The target was a RidA family protein from an unclassified Ramlibacter.

Target sequence: MSIEKIQVGNALDVNKRGTTSVPAAAANGLVYTYGITAIDPQKGGVIAGDIETQTRRVLDNLQMALQAAGSSLSQAVYTTVYLRDIRGDYAGFNKAYDDYFGSNPIPRTVVQAVIRSPDARVQIQIVALQGAGKGGQ

Starting nanobody, numbered sequentially along the chain: QVQLQESGGGLVQAGGSLRLSCAASGSISKPAFMGWYRQAPGKEREFVAAITLFGTTYYADSVKGRFTISRDNAKNTVYLQMNSLKPEDTAVYYCAVDPLDGRGTVYWGQGTQVTVSS

Predicted starting complex, target first:
């Protein structure tokens, strides 16, 4: 039994040397993503914008990490969400989040946290099923 | 059921252009992601480009600045404009669509061959 480590091939990849993290890992039919913020996948760095803008970017980034692992947001089974300011941002977060999960709700945890990047309003990690994103019919 | 039909592949000289199309039909509602992957002989399938429902675009580093992805939501169609083509771009190009419809399924097209001669 082995653990597959996933790279995306853009700025979503973490530091190549000395890092203790990767964008995703797959084992036993499941994909575990790292916690990601609203990183610009081309340039790096957290994008400017309000909670809705950042939430959409985070979920788009997670879709890319999941697809690199042979998965997708449609295969997500659980999300963990960290908000910098839950009292101020919960409604805007939900508005954006529901564009992705409103038609297929899954279990989630949403809590306030100190996020390492001071520009980040939101950080999300996902557990998903592996396999549906690979080629072939 | 969702079906995908790619078109627009073919043979082109290096430096030329091609435009790929992928039309999605069947039971499909607001695909969250539409994108393109490619597979060259003897290589694993690799990501090329994707576009989200909200218009955010993503590109592999190898195609950035040369390829442009777009979508027409009224037609449920995604396009890949490929400019400044190189022999290294030779591959079968596959359309992929994730509808986020609760089924846990990403749909793939049959592929269209792109061949870039030097």
């Amino acid at each position: 039994m082995s653990i597959e480590k996933i790279q995306v091939g853009n700025a979503l990849d973490v530091n190549k040397r000395g890092t203790t993290s990767v964008p995703a890992a797959a084992a036993n039919g499941l994909v575990y993503t790292y916690g990601i913020t609203a990183i610009d996948p081309q340039k790096g760095g957290v994008i400017a914008g309000d909670i809705e803008t950042q939430t959409r970017r985070v979920l788009d980034n997670l879709q890319m990490a999941l697809q690199a692992a042979g998965s997708s947001l449609s295969q997500a089974v659980y999300t963990t969400v960290y908000l910098r300011d839950i009292r101020g941002d919960y409604a805007g977060f939900n508005k954006a989040y529901d564009d992705y999960f409103g038609s297929n709700p899954i279990p989630r945890t949403v809590v306030q946290a100190v996020i390492r990047s001071p520009d980040a309003r939101v950080q999300i990690q996902i557990v998903a099923l592996q396999g549906a994103g690979k080629g072939g019919q | 059921q969702v079906q995908l039909q790619e078109s627009g592949g073919g043979l082109v000289q290096a430096g030329g252009s091609l435009r790929l199309s992928c039309a999605a039909s069947g039971s499909i509602s607001k695909p969250a992601f539409m994108g393109w992957y490619r597979q060259a002989p003897g290589k694993e399938r690799e990501f090329v480009a994707a576009i989200t429902l909200f218009g955010t675009t993503y590109y592999a580093d190898s195609v950035k600045g040369r390829f442009t992805i777009s979508r027409d939501n009224a037609k449920n169609t995604v396009y890949l404009q490929m400019n400044s083509l190189k022999p290294e771009d030779t591959a079968v190009y596959y359309c992929a669509v994730d509808p986020l419809d609760g089924r846990g399924t990403v749909y793939w097209g049959q592929g269209t061959q792109v061949t870039v001669s030097s």

All structures and outcomes here were computed predictions, and none was checked by experiment.

The first step combined F54V in the binder's CDR2 with G102L in CDR3, and predicted binding was less avid than for the starting design. One swap shrank an aromatic side chain and the other added bulk at a flexible glycine. Neither design had a reliable docking position, so there were no contacts to explain the difference.

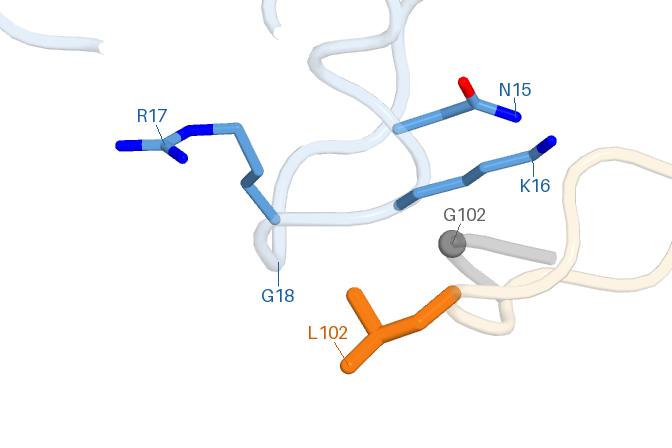
G102L near target N15, K16, R17 and G18, with the old binder laid onto the new pose, the old side chain gray, the new one orange and target residues blue. Only one of the repeated predictions is pictured each time, with dashes for its possible hydrogen bonds; the description keeps to bonds found in a majority of the models.

Next came F54L with D98H in CDR3, giving a binder modelled as looser than the start, which remained the current lead. Position 54 stayed hydrophobic and position 98 lost its negative charge, but the complex was again too uncertain to interpret.

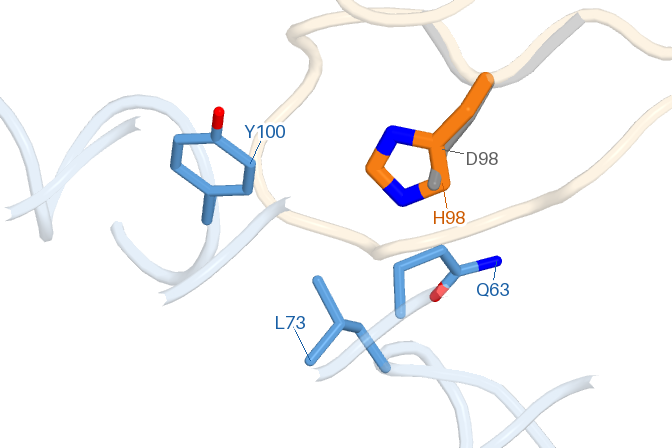
D98H near target Q63, L73 and Y100, with the old binder laid onto the new pose.

Against the same lead, F33R in CDR1 and T56Y in CDR2 scored worse in the prediction. A long cation replaced a ring and a ring replaced a small hydroxyl-bearing residue, without the binder finding a definite site.

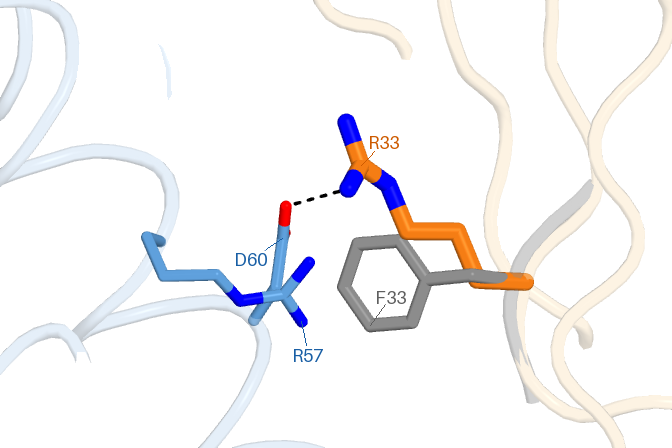
F33R near target R57 and D60, with the old binder laid onto the new pose.

After F33N and F54Y, predicted affinity was reduced. Both positions became more polar, though only 54 kept its ring. With the placement still unresolved, the loss could not be assigned to either swap.

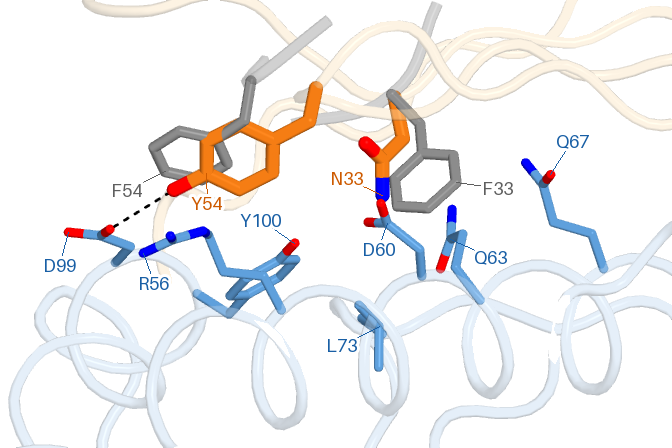
F54Y and F33N with target R56, D60, Q63, Q67, D99 and Y100.

A binder carrying F33I, D98E and L100G was expected to bind less avidly than the current lead. The swaps removed the CDR1 ring and, in CDR3, lengthened an acid and deleted a leucine side chain. No trustworthy interface emerged.

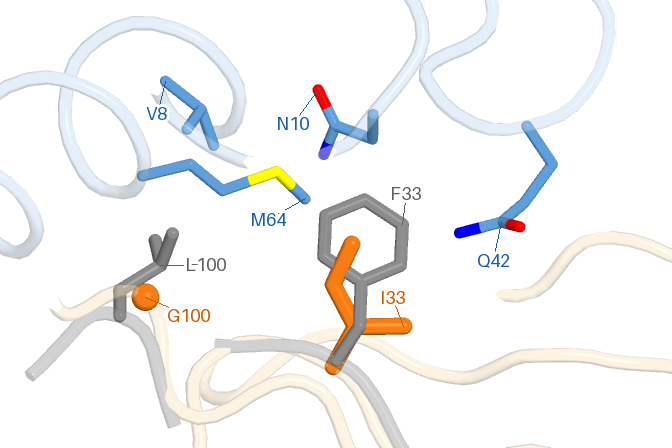
L100G and F33I near target V8, N10, Q42 and M64, with the old binder laid onto the new pose.

The following step paired F33D with V106I in CDR3, and the result was a looser binder in the model, again without a settled orientation. Every replacement of the binder's F33 so far had removed the ring and accompanied a loss, which hinted that an aromatic was useful there, although none had been tested alone.

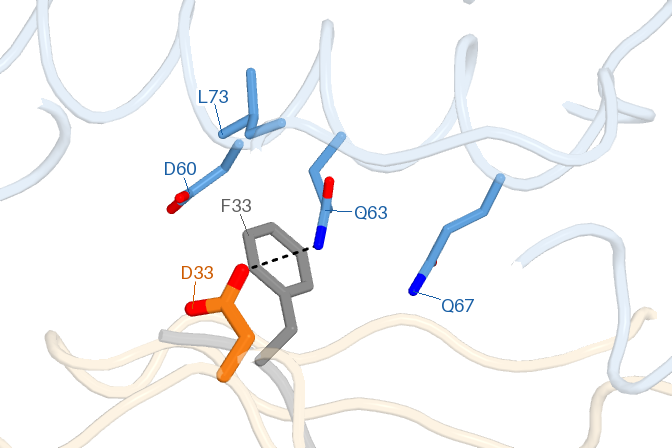
F33D with target D60, Q63, Q67 and L73.

F54Y then returned alongside G55E, and the pair was predicted to outperform the start. The binder now had a credible pose, yet neither Y54 nor E55 touched the target consistently, so direct contacts did not explain the gain. Replacing glycine may have restricted the shape of CDR2. Both swaps were carried forward in the current lead.

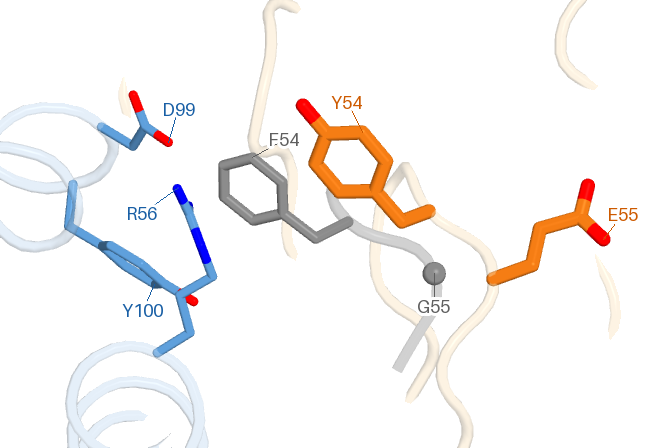
F54Y and G55E with target R56, D99 and Y100.

With K30M in CDR1, T52D in CDR2 and D98V, computed affinity fell sharply and the pose was no longer dependable. In the lead, the binder's K30 had grazed target D99, T52 had rested against target D60, and D98 had hydrogen-bonded to target Q63, S72 and S74. Valine could not make those side-chain bonds, and an aspartate at 52 would have put like charges together. Either could plausibly have done the damage.

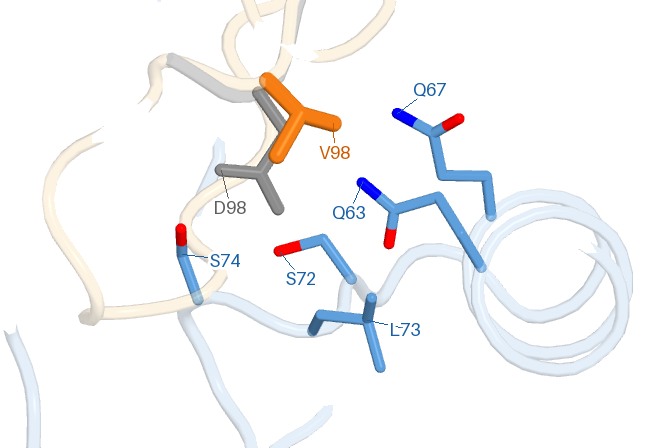
D98V near target Q63, Q67, S72, L73 and S74, with the variant laid onto the earlier design's pose.

The binder with K30N and F33Y was expected to bind about as avidly as the current lead, which stayed in place. N30 gave up the lysine's marginal contact with target D99. The binder's F33 had lain against target Q63, M64 and Q67, and tyrosine kept the glutamines while losing the methionine. The extra hydroxyl seemed tolerable on this largely polar stretch of helix.

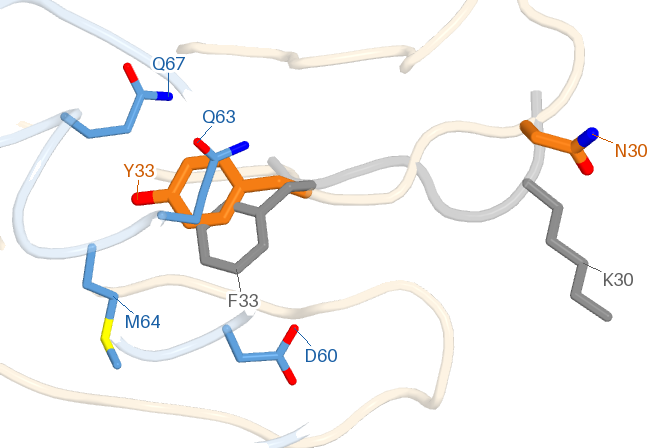
F33Y and K30N with target D60, Q63, M64 and Q67.

When F33Y was combined with D98E, the modelled binder was much looser than the current lead and could not be placed with confidence. Both original residues had contacted target Q63, so enlarging them together may have crowded that spot. Since Y33 had just been tolerated, the ring's hydroxyl alone was an unlikely explanation.

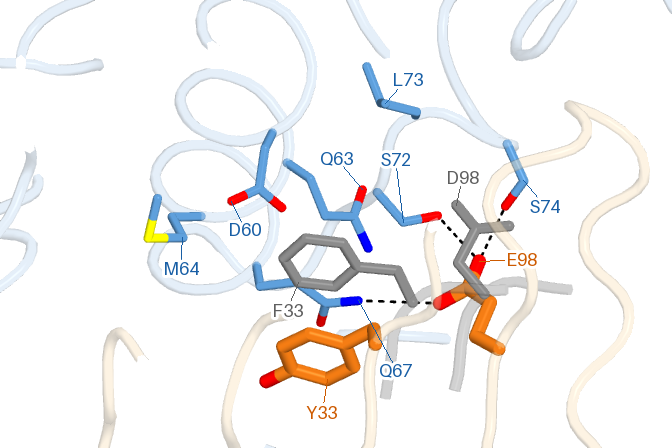
D98E and F33Y with target D60, Q63, M64, Q67, S72 and S74.

Two CDR3 swaps, L100T and G104L, came out far worse than the lead in the prediction. The binder's L100 had packed against target L73 and Y100, while G104 had brushed target S74 and Q75. Threonine offered less hydrophobic surface, and leucine may not have fitted where the glycine approached the target loop. The variant had no well-defined pose in which to check either idea.

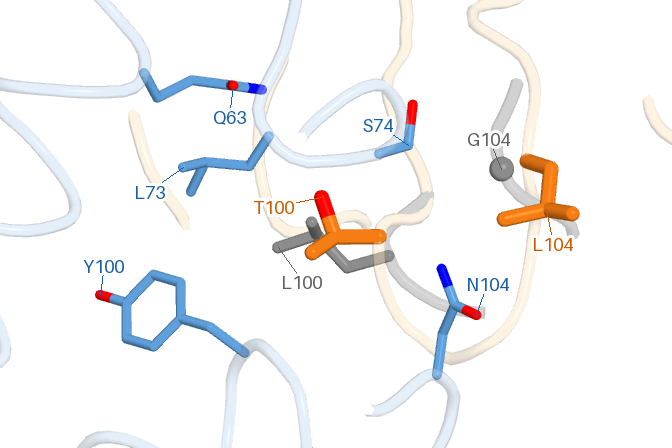
L100T and G104L with target Q63, L73, S74, Y100 and N104.

Predicted affinity after D98E and Y107F, both in CDR3, was greatly improved. The binder's E98 kept the aspartate's hydrogen bonds to target Q63, S72 and S74 and also reached Q67, whereas position 107 made no lasting contact with either ring. The pose shifted. The backbones of binder L53 and Y54 now bonded to target D60, L53 packed on target Y100, and framework Y37 lost its bond to target Q67.

The longer acid appeared to suit this cluster of hydrogen-bond donors, but only in some settings, since D98E had twice featured in losing combinations. An indirect contribution from F107 was also possible. Both swaps entered the current lead.

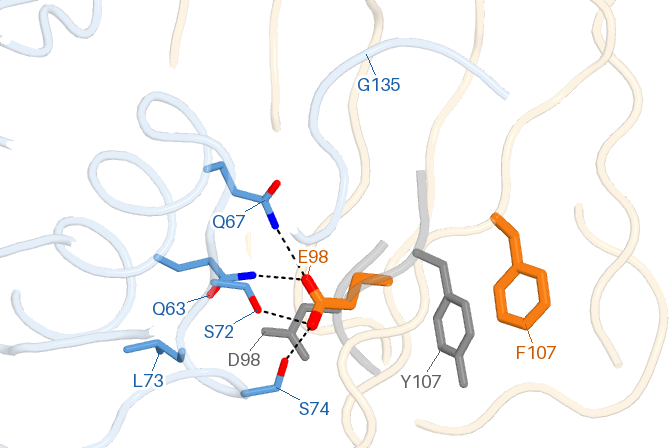
D98E and Y107F with target Q63, Q67, S72, L73, S74 and G135.

The CDR2 swaps T56A, Y58M and Y59L gave a binder expected to hold the target less avidly than this lead. The binder's T56 had hydrogen-bonded to target R57 and D60. Y58 had packed on target P41, N61 and M64, bonding to N61 and to the backbone at D60 and N61. Their replacements only packed on M64, and L59 lost the tyrosine's contact with target Q42.

The binder shifted and picked up other interactions, including a salt bridge from K30 to target D99, but its E98 lost target Q63 and its F47 left target M64. Removing the hydroxyls at 56 and 58 probably cost more than the rearrangement recovered.

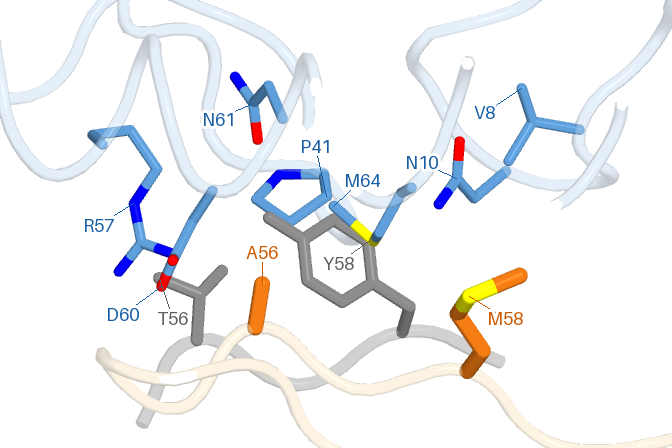
Y58M and T56A with target P41, R57, D60, N61 and M64.

The next step tested Y58L and Y59L with R103H in CDR3, producing a far looser predicted binder with no reliable placement. The binder's R103 had only skimmed target S74, and Y59 had leaned on target Q42. Y58 had been much more deeply engaged, so it was the likeliest source of the loss: leucine had neither its flat ring nor its hydroxyl.

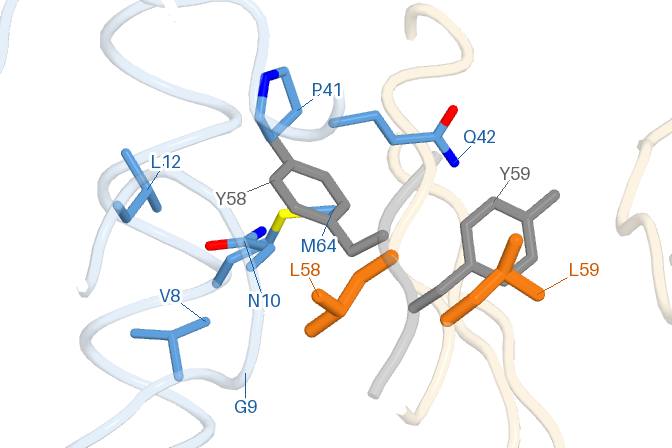
Y58L and Y59L with target V8, G9, N10, L12, P41, Q42 and M64.

Relative to the current lead, T52S, Y59V and E98N were computed to be worse. The binder's S52 preserved the hydrogen bond to target D60 but, lacking threonine's methyl, no longer packed on Q63. V59 made only glancing contact with target G9, N10 and Q42. The shorter, neutral N98 lost all the glutamate's hydrogen bonds, arguably the largest cost. Binder Y37 regained its bond to target Q67, but L53 let go of target D60 and Y100.

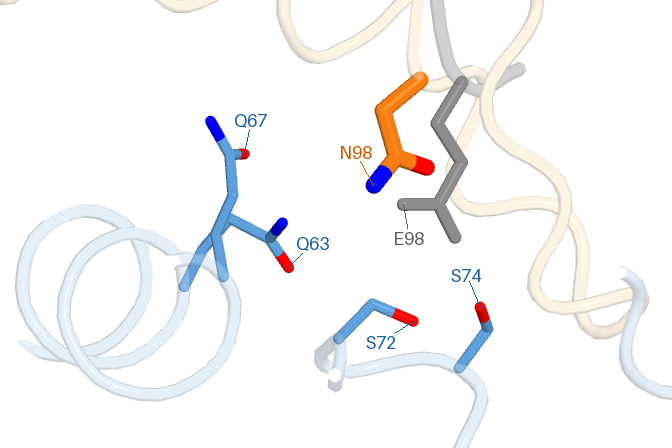
E98N with target Q63, Q67, S72 and S74.

After Y59T, L100G and V106L, modelled affinity rose markedly. The binder's T59 only brushed target G9, N10 and Q42, and G100 gave up the leucine's packing on target Y100. Where V106 had scarcely reached target G133, L106 packed on G135, near the end of the target chain. Elsewhere, binder K30 formed a salt bridge with target D99 and the E55 backbone bonded to target D60, while E98 lost its bond to target Q67.

Trimming positions 59 and 100 may have let the loops seat better, or the longer leucine may have helped, but no swap was isolated and L100G had earlier been part of a loss. All three were kept in the current lead.

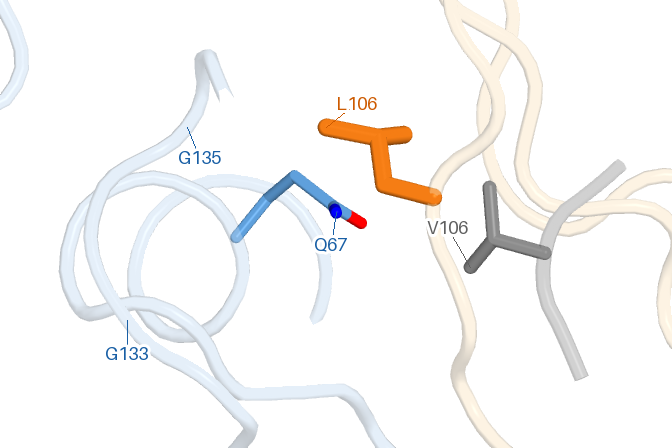
V106L with target Q67, G133 and G135.

With T56V and G102R, the binder was expected to bind much less avidly than the current lead, and its position became uncertain. The binder's T56 had packed on target P41 and hydrogen-bonded to R57 and D60. Valine matched its shape but lacked the hydroxyl, echoing the loss that accompanied T56A. Arginine also added bulk and charge where G102 had just touched target S74, so the cause remained ambiguous.

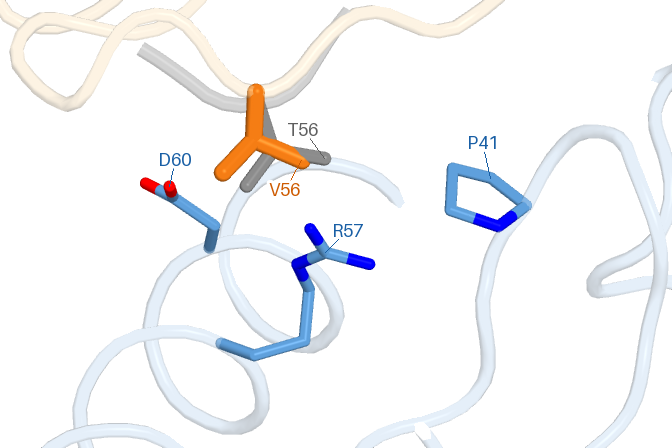
T56V near target P41, R57 and D60, with the variant laid onto the earlier design's pose.

Y54F and Y58H together made a looser binder than the current lead in the model. The binder's F54 still packed on target R56, L59 and D60, but could not make the tyrosine's hydrogen bond to D99. H58 packed on target N10 and M64, losing L12, P41 and the bonds at D60 and N61. The salt bridge from binder K30 and the backbone bond from E55 also disappeared. Keeping rings at these positions was apparently not enough without the tyrosines' reach and hydroxyls.

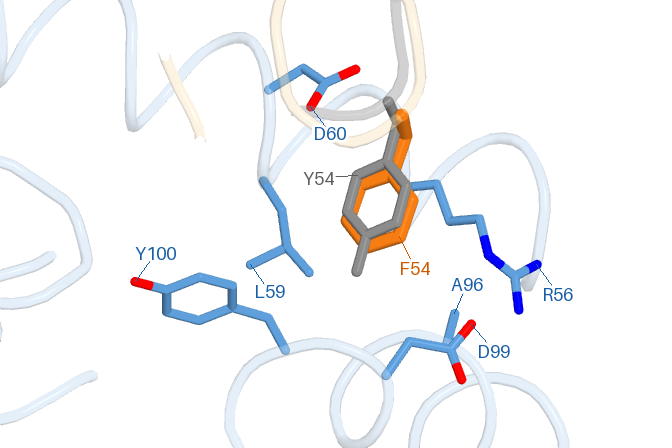
Y54F with target R56, L59, D60, A96, D99 and Y100.

The best design overall carried F54Y, G55E, Y59T, D98E, L100G, V106L and Y107F. It was predicted to bind far better than the start, with a confidently modelled interface.

Final sequence: QVQLQESGGGLVQAGGSLRLSCAASGSISKPAFMGWYRQAPGKEREFVAAITLYETTYTADSVKGRFTISRDNAKNTVYLQMNSLKPEDTAVYYCAVEPGDGRGTLFWGQGTQVTVSS

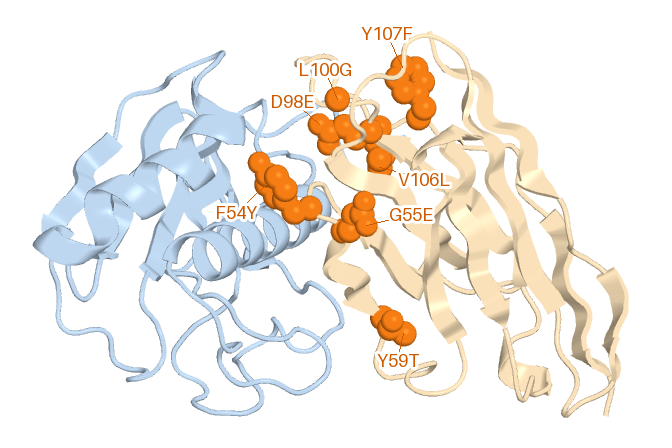
The whole final complex, with the target pale blue, the binder pale orange and side chains that differ from the start as orange spheres.

The predictions favored a binder whose CDR2 gripped the target helix around D60. That aspartate accepted hydrogen bonds from the binder's T52 and T56 and from the backbone of residues 53 to 56, so small hydroxyl-bearing side chains suited 52 and 56. Tyrosines suited 54, reaching target D99, and 58, bonding to target N61 while packing on L12, P41 and M64. Binder F33 and F47 also covered target M64, and L53 met target Y100. At the edges, the models favored a glutamate at binder 98 for target Q63 and S72, and included K30 against target D99, the G104 backbone against S74 and L106 against G135. Binder positions 59 and 100 did not need large side chains.

Because swaps always came in groups, the cautions were inferences. The predictions argued against an acid at binder 52, losing the hydroxyl at 56, replacing Y58, removing the ring at 33 or the carboxylate at 98, combining Y33 with E98, and putting bulky residues in place of G102 or G104.